# A nanobody interface on a DUF2200 domain protein

The surface covered by the binder was a largely helical face, bordered by loops, of a DUF2200 domain-containing protein from Erysipelotrichaceae. The binder was a 121-residue nanobody.

Target sequence: MSKLNTMTTEFTTYYAHVLKEAEDRNHTKEQVDTIIMWLTGYDEKALNQMIESRIDMEHFIKEAPAIHPNASMIQGRVNGEVVQDMQESTLKTIRQLEVLLEQLNKDEPLSTILRK

Starting nanobody: QVQLVESGGRLVQTGGSLRLSCAASGDTSSIALFGWFRQAPGKEREFVAAIIVIGDYTYYADSVAGRFTISRDNAKNTVALQMNSLKPEDTAIYYCAAFDFAGSGSGYDYWGQGTQVTVSS

Co-folded model of the target and the binder:
């Protein structure tokens, strides 16, 4: 995460980084995609279309079909910011995604990561 | 460290085709994606195409979509750019680039020296 600029980073670049990081920790593309789809409401077809586009992170989040209502349950700290204290914004949603992906990289199961 | 060397750039006529190649050497184990960029005289460098190492997903700038194809040969550690239906606007120096997920800073970490493509009327 520290390598990537947040709002203006192309989604595909961010996604490639996340996949490589997850694979190096013996996690799967399926687990990564499940997290992204849960948070954003993209289905597999729409996500694949976004992967093959030049859309940046800001537009990727703004065009999301439906941010999961339980996104409000996501708590954590990214780049010194307490995510649950942030104002509702595209940036907050990006930070929420980062929290979820960090949980995967710390070997937390999807049942914990996907808030119920 | 990763070294990238482009080849294949030359003069071609409008409507022609050209295949560029990028040879990667060194420790490529942490490379997450490869990209092609281009820079025409007096213009800023612009994105052309990228390929994600895991799954070989590709994406393209709107200006080249449907005409250019990026591909990768994992066994030979090479990345290619097949350019069809070339236009004078495609005239540029083409650069291969690699994004290291373990690197510091922003953007692509490694760049080749470039190869010149010239498309005549």
């Amino acid at each position: 995460m520290s390598k990537l600029n947040t709002m203006t980073t192309e989604f595909t670049t961010y996604y490639a980084h996340v996949l490589k990081e997850a694979e190096d920790r013996n996690h799967t593309k399926e687990q990564v995609d499940t997290i992204i789809m849960w948070l954003t409401g993209y289905d597999e077809k729409a996500l694949n279309q976004m992967i093959e586009s030049r859309i940046d992170m800001e537009h990727f989040i703004k065009e999301a079909p439906a941010i999961h209502p339980n996104a409000s349950m996501i708590q954590g700290r990214v780049n010194g910011e307490v995510v649950q204290d942030m104002q509702e914004s595209t940036l907050k949603t990006i930070r929420q995604l980062e929290v979820l992906l960090e949980q995967l990289n710390k070997d937390e199961p999807l049942s914990t990561i996907l808030r119920k | 460290q990763v070294q990238l060397v482009e080849s294949g750039g030359r003069l071609v006529q409008t409507g022609g085709s050209l295949r560029l190649s990028c040879a990667a050497s060194g420790d490529t184990s942490s490379i997450a994606l490869f990209g092609w960029f281009r820079q025409a005289p007096g213009k800023e460098r612009e994105f052309v195409a990228a390929i994600i190492v895991i799954g070989d997903y590709t994406y393209y700038a709107d200006s080249v979509a449907g005409r250019f194809t990026i591909s990768r040969d994992n066994a030979k550690n090479t990345v290619a750019l097949q350019m069809n239906s070339l236009k004078p606007e495609d005239t540029a120096i083409y650069y291969c680039a690699a994004f290291d997920f373990a690197g510091s800073g922003s953007g692509y970490d490694y760049w080749g020296q470039g190869t010149q493509v010239t498309v005549s009327s």

All structures and binding outcomes described here were computed, and none was measured. Residues are numbered sequentially along each chain, not by an antibody scheme. Each design was made from the best one so far, called the working design, and compared with it. Replacements were always in the binder.

## The binding loops around target A16 and K20

With L33→R/G105→R, predicted binding weakened sharply. The binder's L33, in CDR1, had rested on target T13 and A16, while G105 in CDR3 had only grazed target K3. The variant could not be placed with confidence, and either bulky, charged side chain might have been responsible.

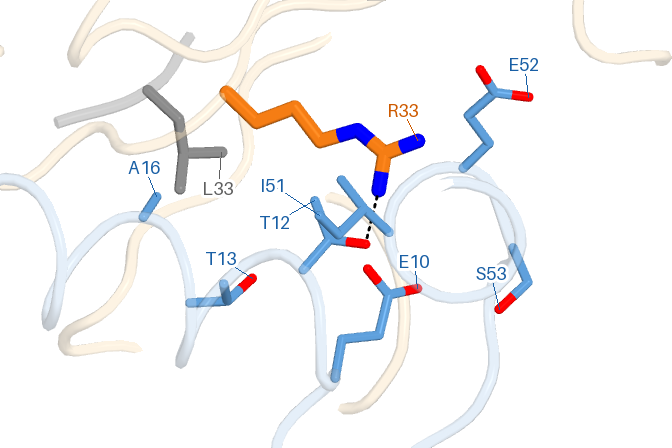
L33→R near target T12, T13 and A16, with the old side chain in gray, the new one in orange and target residues in blue. Throughout, dashed lines are the polar contacts of just the one model drawn; some don't hold up in repeat predictions, and the text doesn't count them.

Set against the working design, S30→F was predicted to underperform. This CDR1 serine had made only marginal contact with target K20. No reliable pose emerged, so the contacts did not reveal why a large ring was unwelcome.

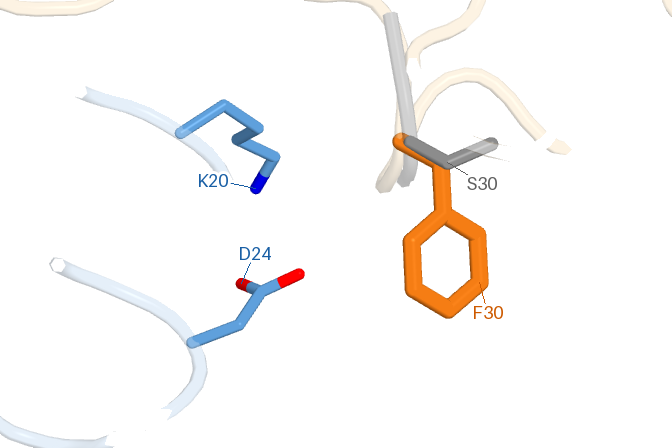
S30→F, laid onto the earlier pose, near target K20 and D24.

According to the model, A32→V/L33→V probably left binding unchanged. V32 lay against target A16 and K20 as the alanine had, but V33 gave up target T13 and scarcely reached A16. The binder's F101 also lost contact with target D24. Both replacements may have been neutral, or their effects may have cancelled.

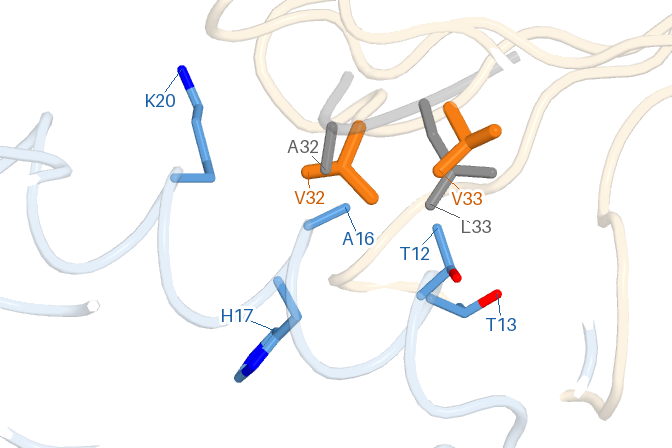
A32→V/L33→V beside target T13, A16 and K20.

As long as it carried L33→R, even alone, the binder was expected to fall far short of the working design. Again there was no dependable pose. Since valine had been tolerated here, the patch at target T13 and A16 seemed to accept a compact nonpolar group but not a long, charged one.

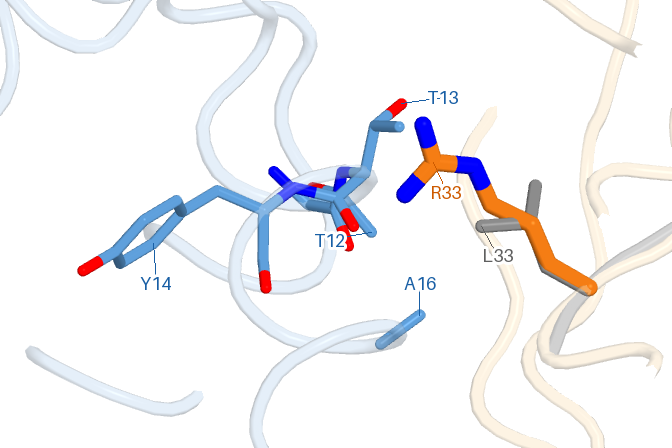
L33→R, laid onto the earlier pose, near target T12, T13, Y14 and A16.

By the model's reckoning, I52→T/F101→N gave a much weaker binder. I52 in CDR2 had packed against target T12, Y15 and A16, and F101 in CDR3 against target H17, K20 and D24. Both replacements exchanged hydrophobic bulk for a smaller polar group, but their effects could not be separated, and the pose was uncertain.

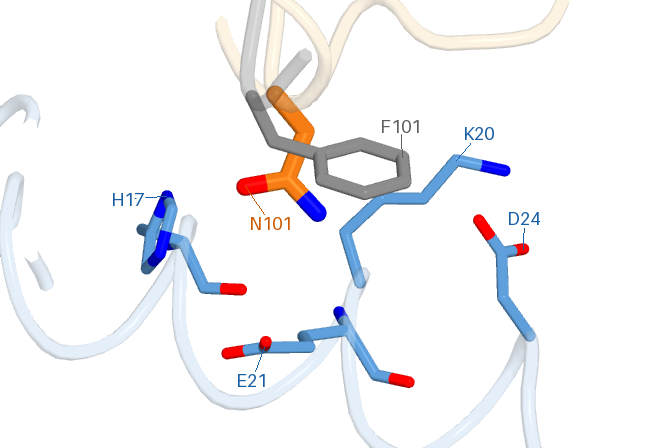
F101→N, laid onto the earlier pose, near target H17, K20, E21 and D24.

With S29→D, modelled binding declined. The backbone of S29, in CDR1, had formed a hydrogen bond to target K20, and the variant found no convincing placement. A backbone bond does not require serine, so aspartate may have acted indirectly by disturbing the loop.

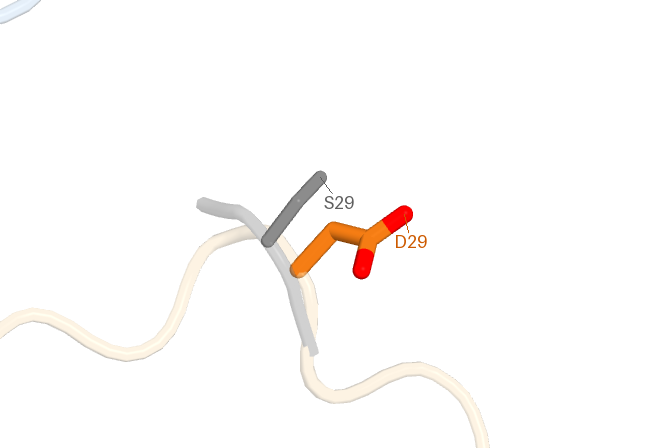
S29→D, with no target residue close enough to be drawn.

## CDR3 beside target H17 and D24

In the prediction, F101→Y outperformed the working design by a wide margin. Tyrosine retained the ring's packing on target H17, K20 and D24, extended it to E21, and formed a hydrogen bond with D24. The added hydroxyl probably suited this charged patch by supplying a polar partner without sacrificing the ring. This variant became the working design.

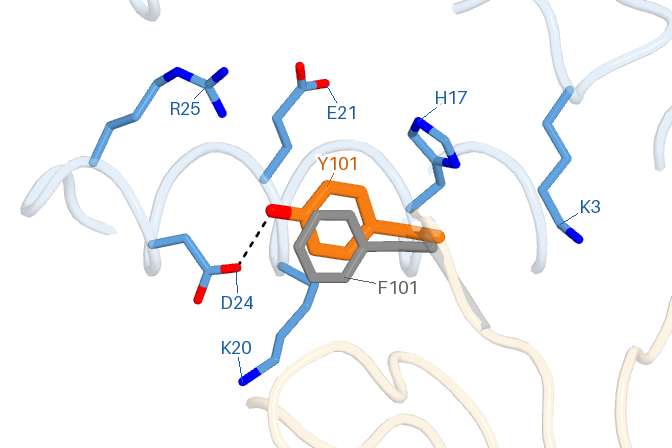
F101→Y among target H17, K20, E21 and D24.

The model indicated that Y57→Q/Y101→F likely diminished binding. In CDR2, Y57 had been hydrogen-bonded to target K29 and N48 and packed against K29, I51 and E52, whereas glutamine only touched I51 and bonded to E52. F101 kept target H17 and K20 but lost E21 and D24. Because the pair undid the preceding gain, the glutamine's own effect remained unclear.

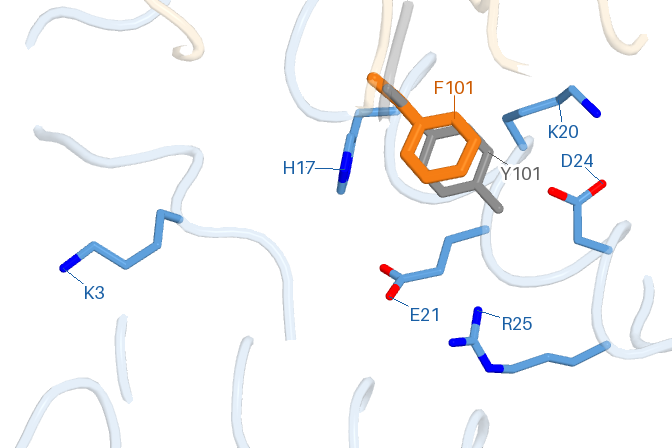
Y101→F near target H17, K20, E21 and D24.

## CDR2 and the adjoining loops, from target A16 to E52

Provided I54→A/G55→F was included, the binder was expected to outbind the working design, and the pair was carried forward. A54 still met target L19 and E23, though it lost the isoleucine's contact with K20. Where glycine had made no steady contact, F55 lay across target L19, E23, T28 and K29, and its backbone formed a hydrogen bond to E23. Elsewhere, the binder's Y57 gained a bond to target E52, and I52 shifted from target T12 to Y15. CDR1 loosened from target K20, losing the S29 backbone bond and the A32 contact. The new ring plausibly outweighed these losses, although this design did not separate the two replacements.

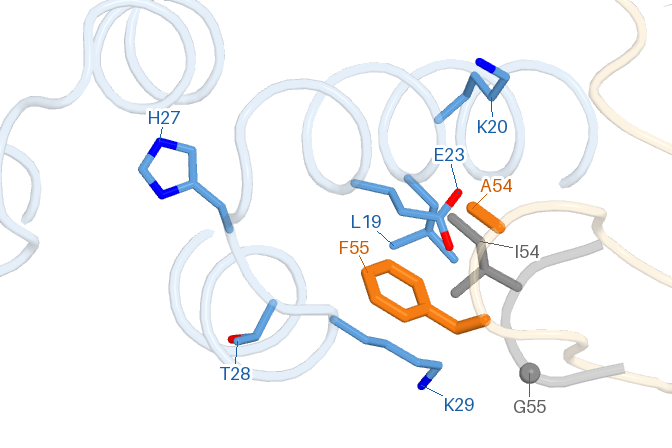
I54→A/G55→F against target L19, K20, E23, T28 and K29.

The model rated I52→L/Y101→H a far weaker binder than the working design. Leucine met target Y15 and A16 as isoleucine had, and histidine kept the tyrosine's remaining contacts, with target H17 and K20, while adding a hydrogen bond to H17. However, the pose shifted and the binder's F55 lost its backbone bond to target E23. The displacement may have caused the loss, but could not be assigned to either replacement.

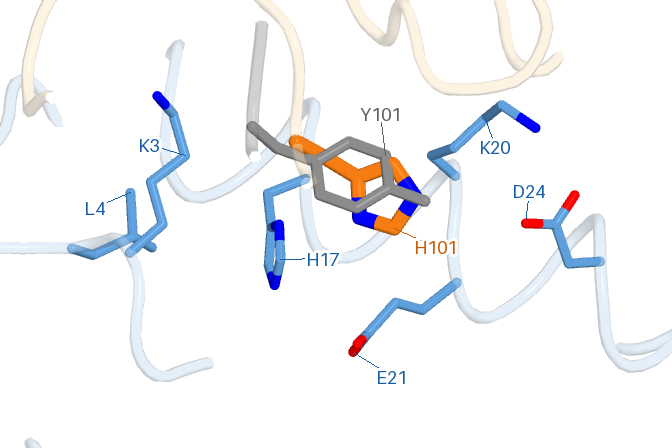
Y101→H near target H17, K20, E21 and D24.

With A32→V alone, predicted binding improved, and the replacement was retained. Alanine in this CDR1 position now reached only target A16, whereas valine also reached K20, probably filling space beside the lysine's aliphatic stem. Its earlier neutral showing had come with V33 and a different CDR2.

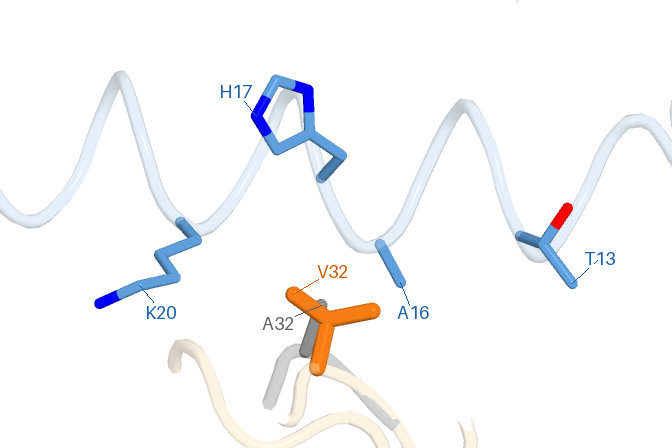
A32→V beside target A16 and K20.

Relative to the working design, Y59→N was computed to perform far worse. The CDR2 tyrosine had spanned target T12 and E52, but asparagine reached only E52. The binder's nearby Y57 also traded its bond to target E52 for one to N48. The ring therefore appeared both to cover surface and to help position its neighbour.

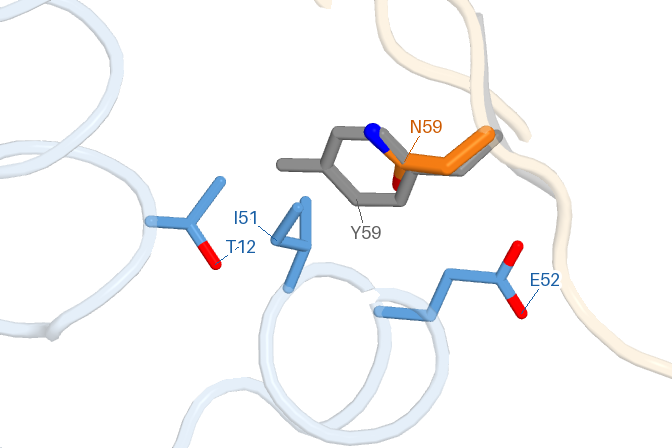
Y59→N near target T12, I51 and E52.

From the model's output, Y101→N likely reduced binding severely. Asparagine preserved the packing on target H17, by then the tyrosine's only steady partner, and added a hydrogen bond to it. Yet, as in the histidine design, the pose moved and the binder's F55 lost its bond to target E23. A large ring at 101 seemed to steady the whole binder in a way that a new polar bond could not.

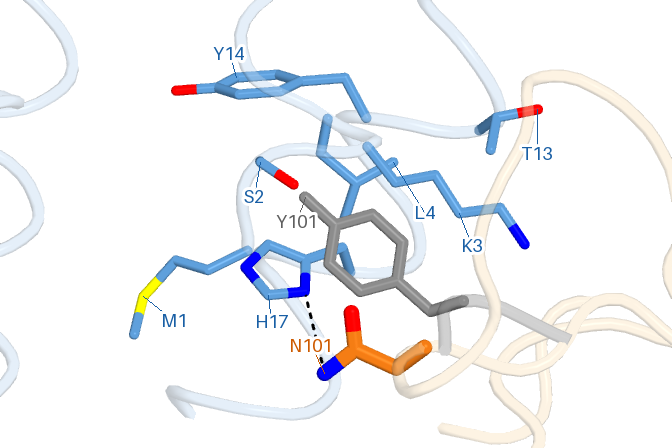
Y101→N near target K3, L4, T13, Y14 and H17.

## The three loops around target T13, K20 and E23

When it carried L33→I, the binder was expected to track the working design closely, and leucine was kept. L33 had come to brush target T13 only lightly, while isoleucine leaned on A16 instead. The CDR1 position apparently tolerated differently shaped aliphatic groups.

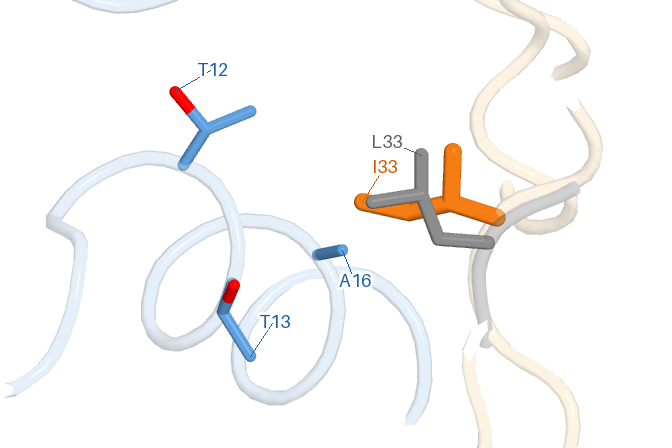
L33→I beside target T12, T13 and A16.

In the model's estimation, Y59→R made a much weaker binder. Arginine might in principle have paired with target E52, but no trustworthy pose replaced the tyrosine's packing on T12 and E52. Together with the asparagine result, this suggested that the site needed a flat ring more than length or polarity.

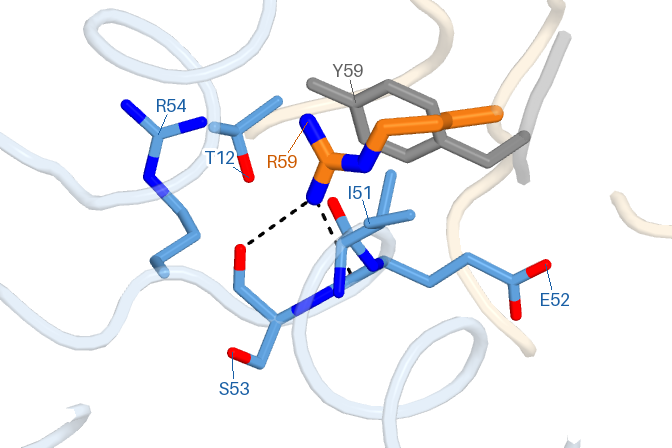
Y59→R near target T12, I51, E52 and R54.

With F55→G, computed binding fell steeply. Reversion removed the CDR2 ring that had covered target L19, E23, T28 and K29, and the binder no longer had a well-defined placement. This isolated F55 as essential alongside A54, without showing whether the alanine itself had helped.

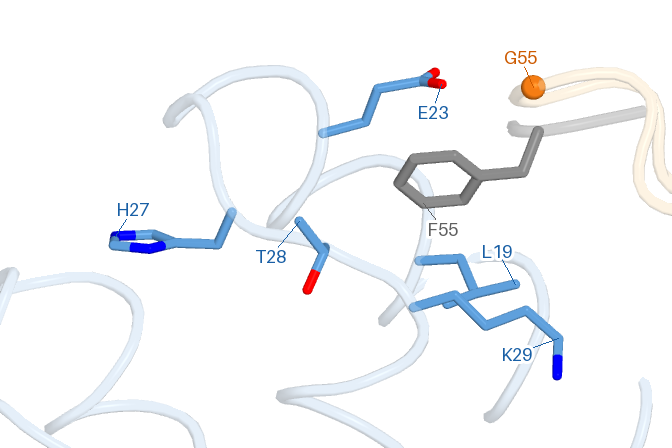
F55→G near target L19, E23, H27, T28 and K29.

Against the working design, F99→A was predicted to come out ahead, and it was adopted. The phenylalanine had packed on target T13, which alanine hardly reached, but the binder's G105 gained a backbone-to-backbone hydrogen bond with target E10. Removing the ring may have let CDR3 settle against the target's loop.

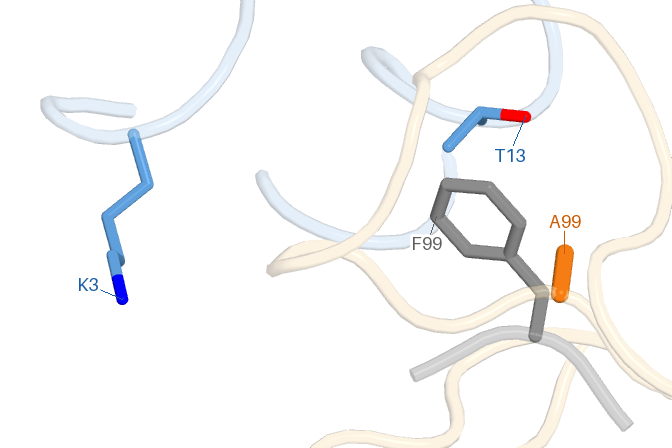
F99→A near target K3 and T13.

The model suggested that S29→D now had essentially no effect on binding, and serine was kept. Both residues merely skirted target K20. The earlier penalty had arisen while this part of CDR1 was bonded to K20, so the position may have stopped mattering once that bond was gone.

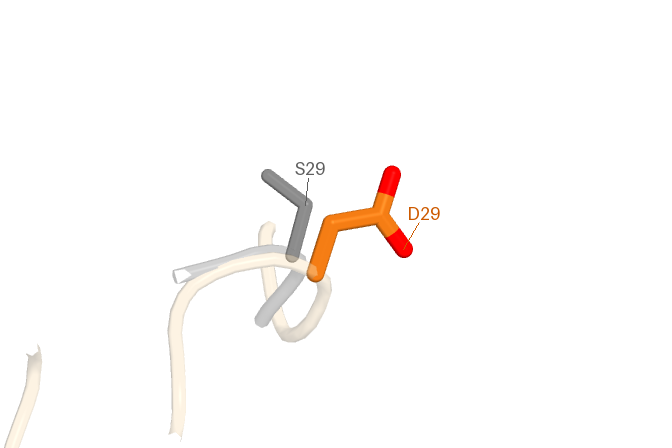
S29→D, with no target residue near enough to appear.

## What the target surface asks of a binder

The best design carried A32→V/I54→A/G55→F/F99→A/F101→Y. It was predicted to bind far better than the starting nanobody, and its interface was modelled with confidence.

Final nanobody: QVQLVESGGRLVQTGGSLRLSCAASGDTSSIVLFGWFRQAPGKEREFVAAIIVAFDYTYYADSVAGRFTISRDNAKNTVALQMNSLKPEDTAIYYCAAADYAGSGSGYDYWGQGTQVTVSS

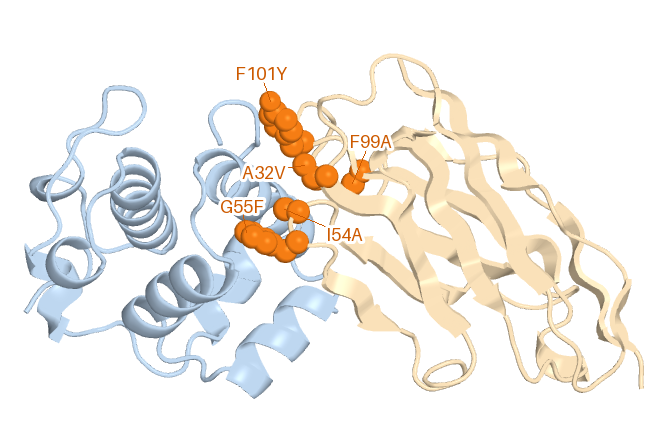
The whole final complex, with the target in pale blue, the binder in pale orange and side chains that differ from the start as orange spheres.

The predictions favored an interface carried by aromatic rings: binder F55 over target L19, E23, T28 and K29, Y59 against target E52, and Y101 on target H17. Tyrosine was preferred to phenylalanine at 101, although its bond to target D24 did not persist. Binder Y57 packed on target K29 and I51 and bonded to E52, but was never tested alone.

Between the rings, the predictions favored compact aliphatic groups: binder V32 on target A16, I52 on target Y15 and A16, and A54 on target L19, K20 and E23, the last two without isolated tests. Leucine or isoleucine served at binder position 33, and alanine at 99 apparently allowed the CDR3 backbone to reach target E10.

The predictions disfavored arginine at binder positions 33 and 59, asparagine at 59 and 101, glycine at 55 beside A54, and phenylalanine at 30 in the starting design. Although this surface was rich in charged residues, a new hydrogen bond did not make up for losing a ring that appeared to hold the binder in place.